Variants of a minibinder against S-adenosylmethionine decarboxylase proenzyme

Target, bacterial S-adenosylmethionine decarboxylase proenzyme: MKQVLEAPIVAACGRHLLADFHGATNLFDGTPAAEIFRQAAEAAGATVLDTNFHDFGQRAGFTGVAILAESHISIHTWPEVGYAAIDIFMCGDCDPRVALDHLSKYFRPSRTELRDITRGAPNAVAIAS

Starting design, an 88-residue minibinder: QSEESYEEFMEFRAALAAAAEEYGLSNRAEEALLNLAKMMLENPDGDYEDPYDAYSFEEIMKIVEEEMEKYPKFREMFEKFLESIASR

A model of the two together, with the target as the first chain:
């Protein structure tokens, strides 16, 4: 009996961008950032369900999340070192690179380190570099 | 965008953070000064058109003026510092 035992066809569930913004600005106040996150998600083709942003106070940054029908976008800032850790996880027909571009225009990093990860794609683990 | 611009911005950020702590600058003032420095380094010709900036140039200067009325020695120090960046 030769059954085709190869993994079933599994489309990737989504793309996860992990972006490290260095030399960034606008890292203190989460209130205007929440609206920027809404705009970035919508530009990428996502539907915003909710946002939750928290400011840490004087000389500190903020953290936040935009909850999407297509997953989420999150951020945590360290104004003292000009750094923001951003993740953009989107499924469906969204383009998370569009959202990243929107965020890059607002936070204006001098340097961005980016990892673009396919999630829920078993074959991606088998690829050797 | 260049490595020199990154290094200059980070040097300014560190100096501003130290001054902000010493003089008690608000987050609003510190953020406005950081945006000003970034604008000057990225657009030396003074053309600030990005609609996603948190502050327009006029808003930045208003914030700077309001906060610097509280801290006259800080104003003098930062005017010299900004001039050194702008002379690049």
């Amino acid at each position: 009996m030769k059954q085709v035992l190869e993994a079933p066809i599994v489309a990737a569930c989504g793309r996860h961008l992990l972006a490290d913004f260095h030399g960034a600005t606008n890292l203190f106040d989460g209130t205007p950032a929440a609206e920027i996150f809404r705009q970035a998600a919508e530009a990428a083709g996502a539907t915003v369900l909710d946002t939750n942003f928290h400011d840490f106070g004087q000389r500190a940054g903020f953290t936040g999340v935009a909850i999407l029908a297509e997953s989420h976008i999150s951020i945590h800032t360290w104004p003292e070192v000009g750094y923001a850790a951003i993740d953009i996880f989107m499924c469906g027909d969204c383009d998370p690179r569009v959202a990243l571009d929107h965020l890059s225009k607002y936070f204006r990093p001098s340097r961005t380190e980016l990892r673009d990860i396919t999630r829920g794609a078993p074959n991606a683990v088998a690829i050797a570099s | 965008q260049s490595e020199e611009s990154y290094e200059e911005f980070m040097e300014f950020r560190a100096a501003l953070a130290a001054a902000a702590e010493e003089y008690g600058l608000s987050n609003r003032a510190e953020e406005a000064l950081l945006n000003l420095a970034k604008m000057m380094l990225e657009n030396p010709d003074g053309d600030y058109e990005d609609p996603y900036d948190a502050y327009s140039f006029e808003e930045i200067m208003k914030i700077v003026e309001e906060e610097m009325e509280k801290y006259p020695k800080f104003r003098e120090m930062f005017e010299k510092f900004l001039e050194s960046i702008a002379s690049r």

The site centers on the target loop from Gly23 to Asp29. Around it lie the target's Gly57 to Arg59 loop, the turn around Pro79, and a stretch running from His102 in a helix to Ser110 in a strand. The binder meets this surface with its first two helices, the loop joining them and a later loop. All structures and binding outcomes here are computed, and none has been tested by experiment. Each mutant is made from the baseline, the best design so far, and compared with it.

1. What does Lys38→Gln do? In binder helix 2, Lys38 hydrogen-bonds to target Ser110 and the backbone of Gly23 and Arg108, and rests against Thr25 and Arg108. Prediction: Computed binding goes down, and the starting design remains the baseline. Gln38 keeps the backbone bonds and the Arg108 packing but loses target Ser110 and Thr25, and bonds to the target's Gly57 to Arg59 loop are lost elsewhere. The longer, charged lysine probably spans this spot better.

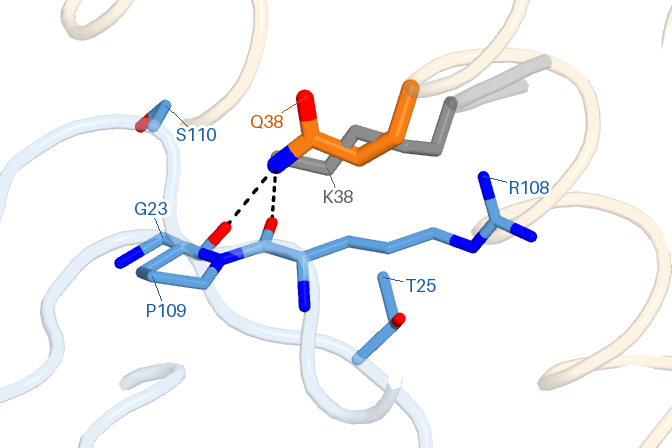
Lys38→Gln, with the old side chain gray, the new one orange, and target residues including Gly23, Arg108 and Ser110 blue. Here and below, any dashes link polar atoms that lie close in one sampled model; the text goes by what most predictions agree on, which may be fewer bonds.

2. How does Glu30→Tyr/Glu31→Asp/Tyr52→Phe fare? Both helix 2 glutamates lie against target Phe28; Glu30 forms a salt bridge with target Arg59, and Glu31 bonds to the backbone of target Asn26 and Leu27. In the later binder loop, Tyr52 hydrogen-bonds to target His102 and touches Lys105. Prediction: This mutant is expected to be a much weaker binder. It cannot be placed reliably on the target, so no single change can be blamed.

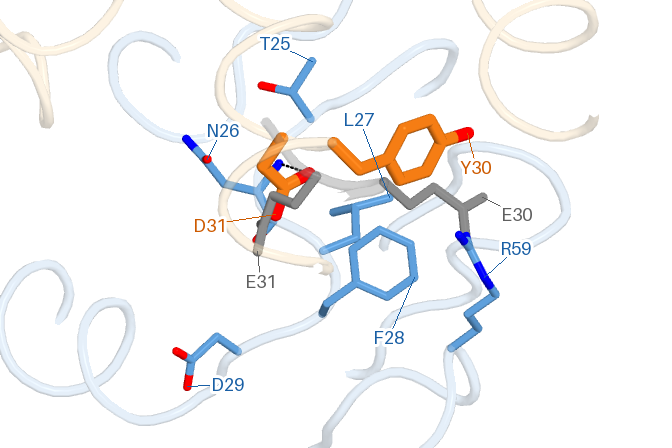
Glu30→Tyr/Glu31→Asp beside target Thr25 through Asp29 and Arg59.

3. What follows from Phe9→Val/Glu31→Ile/Glu42→Leu? Phe9, in binder helix 1, leans on target Gly23 and Thr25. Binder Glu31 bonds to the central loop's backbone, and Glu42 grazes target Arg108. Prediction: The set is computed to be highly unfavorable, and no dependable complex emerges. Isoleucine cannot make glutamate's side-chain hydrogen bonds, which may contribute, but the three changes are not separated.

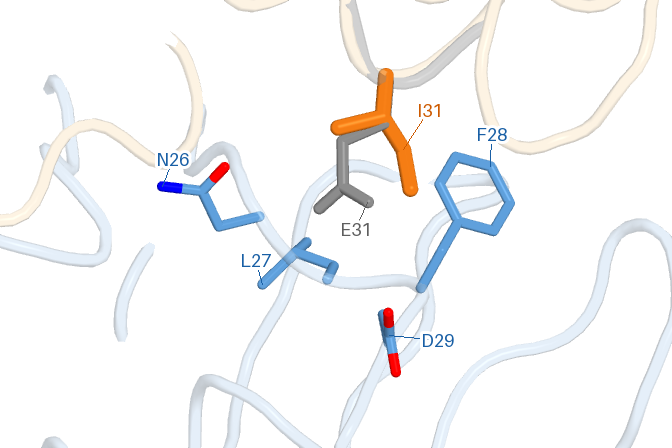
Glu31→Ile near target Asn26 through Asp29, with the mutant laid onto the earlier design's pose.

4. What is the effect of Phe9→His/Glu31→Asp/Asp50→Asn? Binder Phe9 meets target Gly23 and Thr25, binder Glu31 bonds to target Asn26 and Leu27, and the binder's loop residue Asp50 skims target Lys105. Prediction: Computed binding goes up sharply, and all three changes enter the baseline. Asp31 hydrogen-bonds to the backbone of target Asn26, Leu27, Phe28 and Asp29, while binder Asn27 gains a bond to the Phe28 backbone. His9 makes only faint contact and Asn50 none that lasts. The shorter acid seems to nest better in the target loop, though this mutant alone cannot assign the credit.

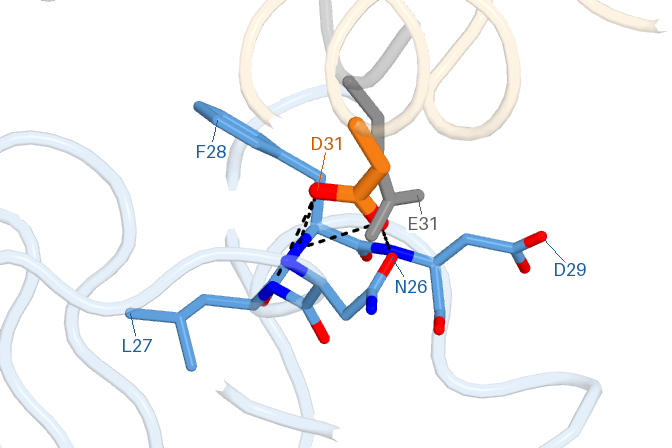
Glu31→Asp beside target Asn26, Leu27, Phe28 and Asp29.

5. What happens with Asp31→Glu alone? Binder Asp31 bonds along the target backbone from Asn26 to Asp29. Prediction: The change is predicted to weaken binding greatly. Glu31 still rests on target Asn26 and Phe28 but bonds only to Leu27, and binder Asn27 loses its bond to Phe28. Because His9 and Asn50 stay in the binder, this isolates the value of aspartate. The extra methylene probably pushes the carboxylate out of register with the loop's backbone NH groups.

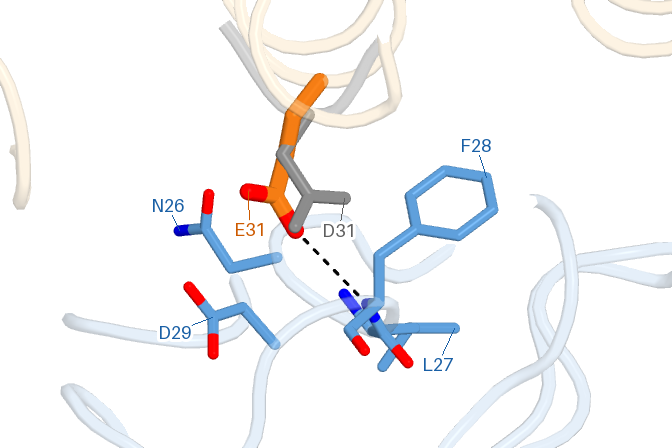
Asp31→Glu against target Asn26 through Asp29.

6. How does Asp31→Tyr compare? It puts an aromatic ring where the binder's small acid meets the backbone of the central target loop. Prediction: A far weaker binder is expected, with no trustworthy placement on the target. Tyrosine is probably too bulky here, and it lacks the negative charge that suits a cluster of backbone NH groups.

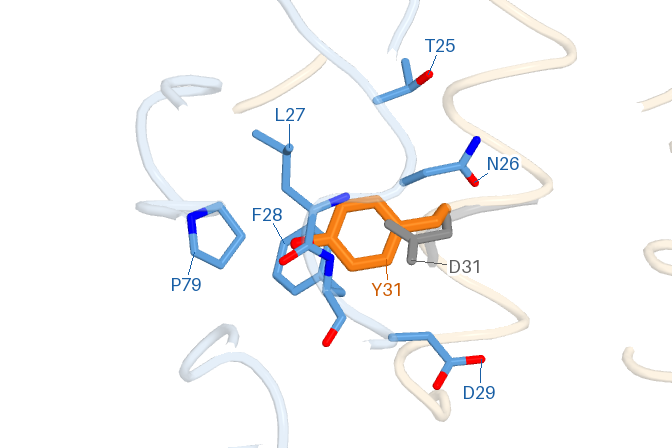
Asp31→Tyr, overlaid on the earlier design's pose, with target Thr25 through Asp29 and Pro79.

7. What does Leu25→Pro/Asn27→Leu/Glu42→Asn do? The backbone of binder Leu25, between helices 1 and 2, bonds to target Gln58. In helix 2, Asn27 bonds to the backbone of target Phe28, Gly57 and Arg59, and Glu42 pairs with target Arg108 in this baseline. Prediction: Computed binding drops steeply, leaving the complex undefined. Leucine cannot replace asparagine's polar bonds, and proline may reshape the binder loop, but each change's share is unknown.

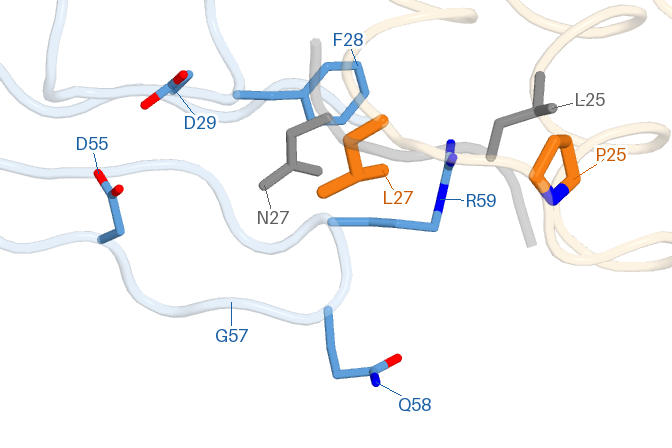
Leu25→Pro/Asn27→Leu near target Phe28, Asp29 and Gly57 through Arg59.

8. What comes of Arg28→Tyr? Binder Arg28, in helix 2, only brushes target Asp29. Prediction: The change is computed to be strongly unfavorable. Tyr28 makes no lasting contact. Binder Leu25 loses its bond to target Gln58, and binder Asn27 loses its bond to target Phe28 and its packing with Asp29. Although contacts appear elsewhere, the change may act indirectly by unsettling these neighbors.

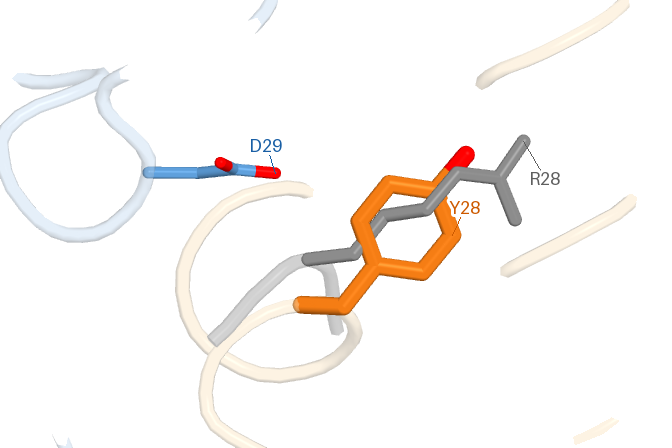
Arg28→Tyr with target Asp29.

9. How does Arg13→Lys/Asn27→Met/Glu30→Leu turn out? Arg13, in binder helix 1, bonds to the backbone of target Ala24 and Pro79. Binder Asn27 links target Phe28 with Gly57 and Arg59, and binder Glu30 pairs with Arg59. Prediction: These changes are predicted to weaken binding severely, and no reliable arrangement is found. Each alters or removes a polar group used at the interface, a plausible cause that cannot be pinned on any one.

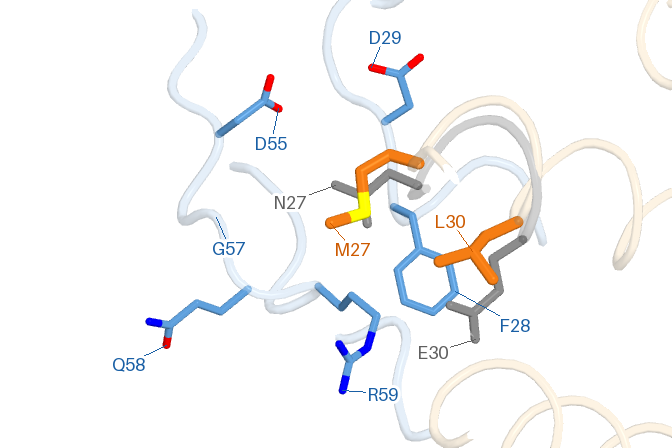
Asn27→Met/Glu30→Leu near target Phe28, Asp29, Gln58 and Arg59.

10. What about Ser2→Asp/Ala20→Leu/Asp31→Thr? In binder helix 1, Ser2 has no regular target partner and Ala20 just reaches target Arg59. Binder Asp31 holds the central loop's backbone. Prediction: Computed binding falls a long way, and the binder's position becomes uncertain. Loss of the carboxylate at 31 is a reasonable suspect, given mutants 5 and 6, but the other changes may also matter.

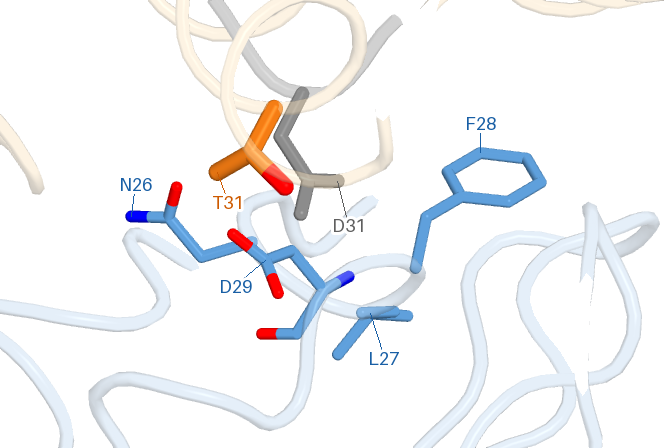
Asp31→Thr, superposed on the earlier design's pose, beside target Asn26 through Asp29.

11. What is the effect of Met77→Ile? Met77 lies in binder helix 4 and makes no sustained contact with the target. Prediction: This mutant is expected to be a stronger binder and becomes the baseline. Ile77 also stays off the target. Binder Leu34 gains contact with target Thr25, while binder Asn27 loses contact with target Gln58. These shifts do not explain the gain; an effect on the binder's own packing is possible.

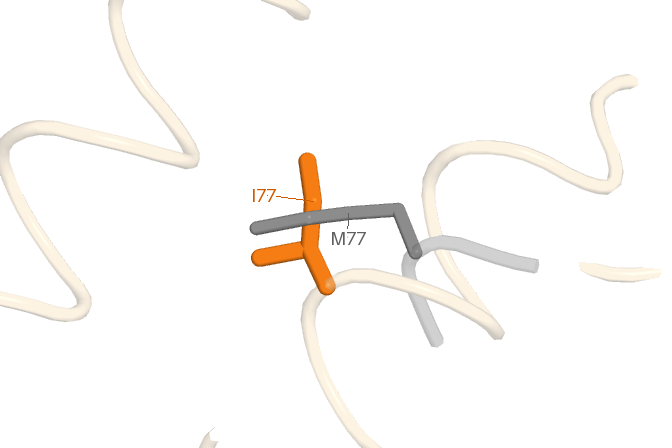
Met77→Ile, with the old binder laid onto the new pose and no target residue near enough to draw.

12. What does Asp31→Glu do with Ile77 present? Binder Asp31 now bonds to the backbone of target Leu27, Phe28 and Asp29. Prediction: Computed binding goes down. Of those bonds, Glu31 keeps only the one to Leu27. Binder Asn27 again loses its bond to target Phe28, and binder Ala20 and Glu21 lose their hold on target Arg59. As both acids carry the same charge, length appears to be the deciding feature.

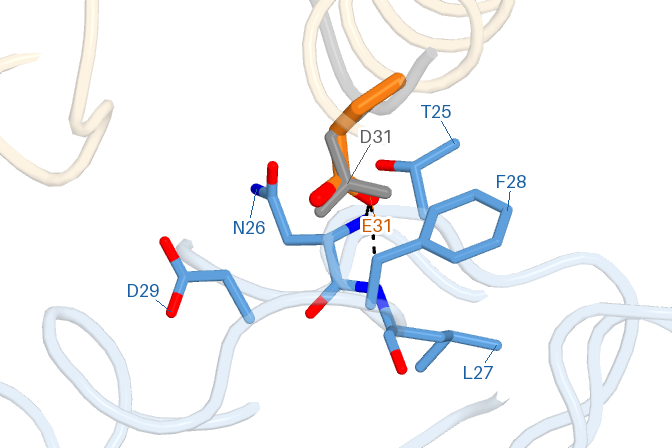
Asp31→Glu alongside target Thr25 through Asp29.

13. How does Glu21→Gln/Leu34→Gln/Tyr52→Ile fare? Glu21, in binder helix 1, forms a salt bridge with target Arg59. Leu34, in helix 2, covers target Thr25 and Phe28, and binder Tyr52 lies against target His102 and Lys105. Prediction: The combination is computed to be very unfavorable. Gln21 scarcely reaches Arg59, Gln34 retains only Phe28, and Ile52 only Lys105. The interface thins in several places, any of which could contribute.

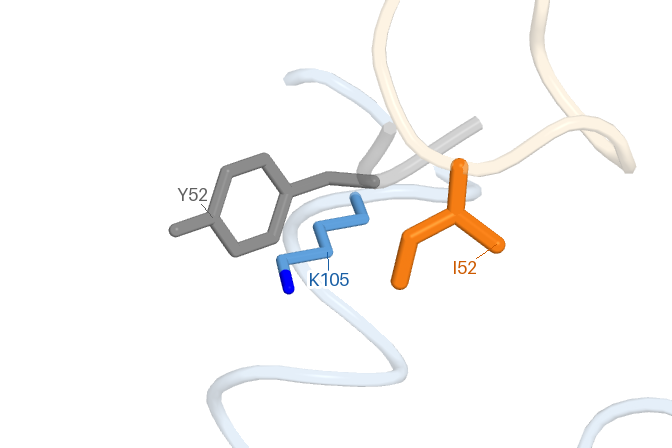
Tyr52→Ile near target Lys105, with the old binder overlaid on the new pose.

14. What follows from Asn35→His? Asn35, in binder helix 2, hydrogen-bonds to target Thr25 and Asn26. Prediction: A much weaker binder is expected. His35 keeps these bonds and adds packing with target Thr25 and Arg108, while binder Leu34 loses Thr25 and binder Ala20 loses target Arg59. The ring may crowd its neighbors, but the contacts do not account for so large an effect.

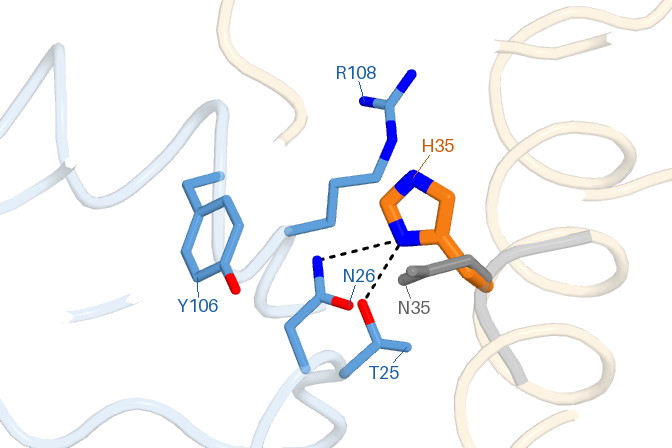
Asn35→His among target Thr25, Asn26, Tyr106 and Arg108.

15. What happens with Tyr52→Gln? This binder loop residue lays its ring against target His102 and Lys105. Prediction: The change is predicted to weaken binding greatly. Gln52 makes only glancing contact with Lys105, and binder Asn50 loses its bond to that residue's backbone, although binder Ala54 gains one. A broad ring probably covers this target helix better than glutamine can, consistent with the reduced reach of isoleucine in mutant 13.

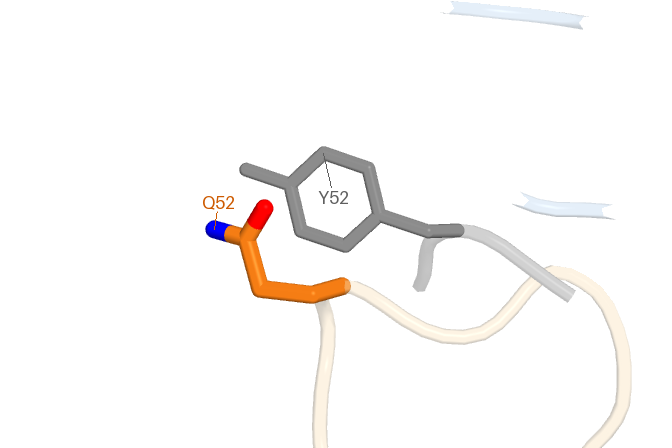
Tyr52→Gln, with the old binder superposed on the new pose and no target residue within drawing distance.

16. How does Asn27→Asp compare? Binder Asn27 bonds to the backbone of target Phe28, Gly57 and Arg59 and sits against Asp29. Prediction: Computed binding goes down sharply. Asp27 touches target Phe28 and Arg59 but makes none of those bonds. Although similar in size, aspartate lacks the amide NH2 that can donate to backbone carbonyls, and target Asp29 may repel its charge.

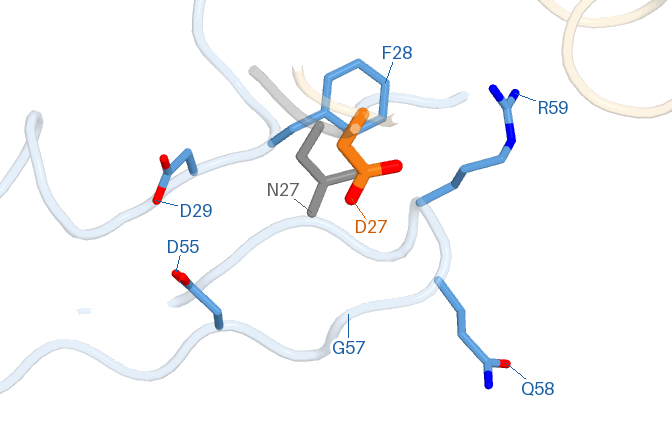
Asn27→Asp with target Phe28, Asp29, Asp55 and Gly57 through Arg59.

17. What does Glu4→Arg/Met39→Leu/Ala54→Pro do? Glu4, in binder helix 1, has no stable target contact. Met39, in helix 2, rests on target Arg108, and the binder's loop residue Ala54 on target Pro32. Prediction: The set is computed to be unfavorable. Leu39 keeps Arg108 and Pro54 adds target Tyr106, but binder Asp53 loses its salt bridge to Arg108 and binder Asn35 its bond to target Asn26. These losses may outweigh the new contacts, though no single change is isolated.

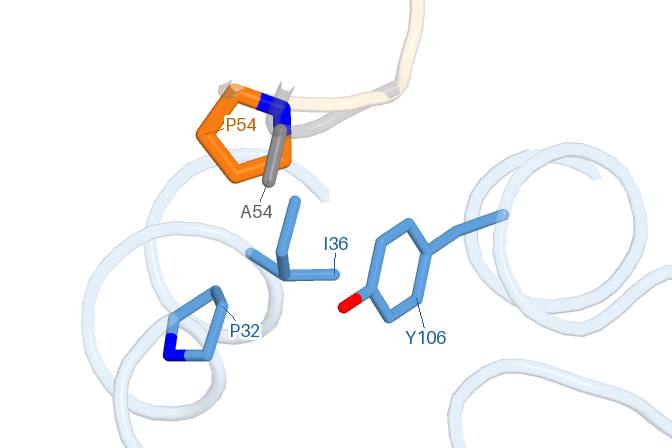
Ala54→Pro beside target Pro32, Ile36 and Tyr106.

18. What comes of Glu42→Lys? In this baseline, Glu42 of binder helix 2 makes only marginal contact with target Arg108. Prediction: The mutant is expected to be a far weaker binder, so the baseline stands. Lys42 has no persistent target contact, and contacts alone do not explain the drop. Placing a positive charge near Arg108 may turn attraction into repulsion.

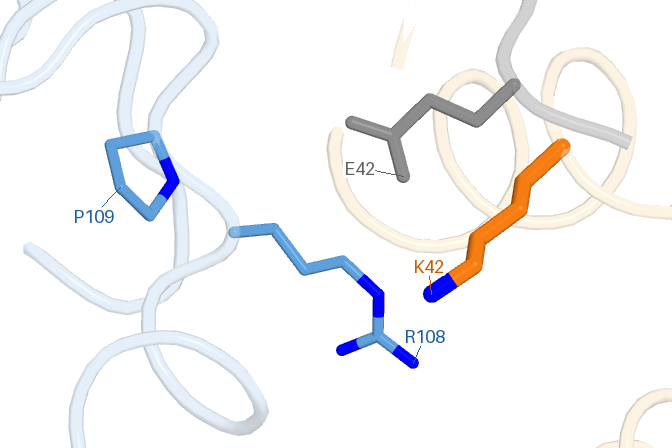
Glu42→Lys near target Arg108 and Pro109.

The best design overall is mutant 11, which carries Phe9→His/Glu31→Asp/Asp50→Asn/Met77→Ile and is predicted to bind far more strongly than the start. Its sequence: QSEESYEEHMEFRAALAAAAEEYGLSNRAEDALLNLAKMMLENPDGDYENPYDAYSFEEIMKIVEEEMEKYPKFREIFEKFLESIASR

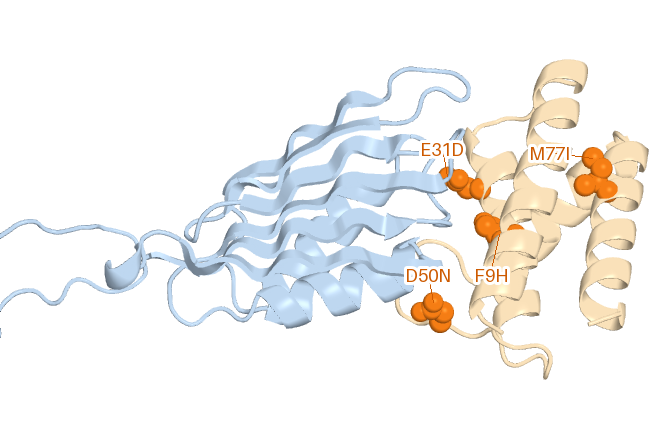
The whole final complex, with the target pale blue, the binder pale orange, and side chains that differ from the start as orange spheres.

For this target, the predictions favor short polar side chains matched to exposed loop backbone. Binder helix 2 carries most of the interface. Position 31 does best as aspartate, bonding along target Leu27 to Asp29, and position 27 as asparagine, whose neutral amide links two target loops. Asparagine is preferred to histidine at 35, and lysine to glutamine at 38.

Around this core, the favored binder has Tyr52 against target His102 and Lys105, Leu34 over target Thr25 and Phe28, and Arg13 reaching the backbone of target Ala24 and Pro79. Its acids face the target's arginines: Glu21 and Glu30 at Arg59, and Asp53 and, more loosely, Glu42 at Arg108. Among these, only positions 52 and 42 are tested by single changes. Binder Arg28 and Ile77 are also favored despite little or no target contact, while the separate worth of His9 and Asn50 is unknown.

The predictions argue against extra length or bulk at binder positions 31 and 35, a negative charge at 27, a positive charge at 42, tyrosine at 28, and loss of the ring at 52.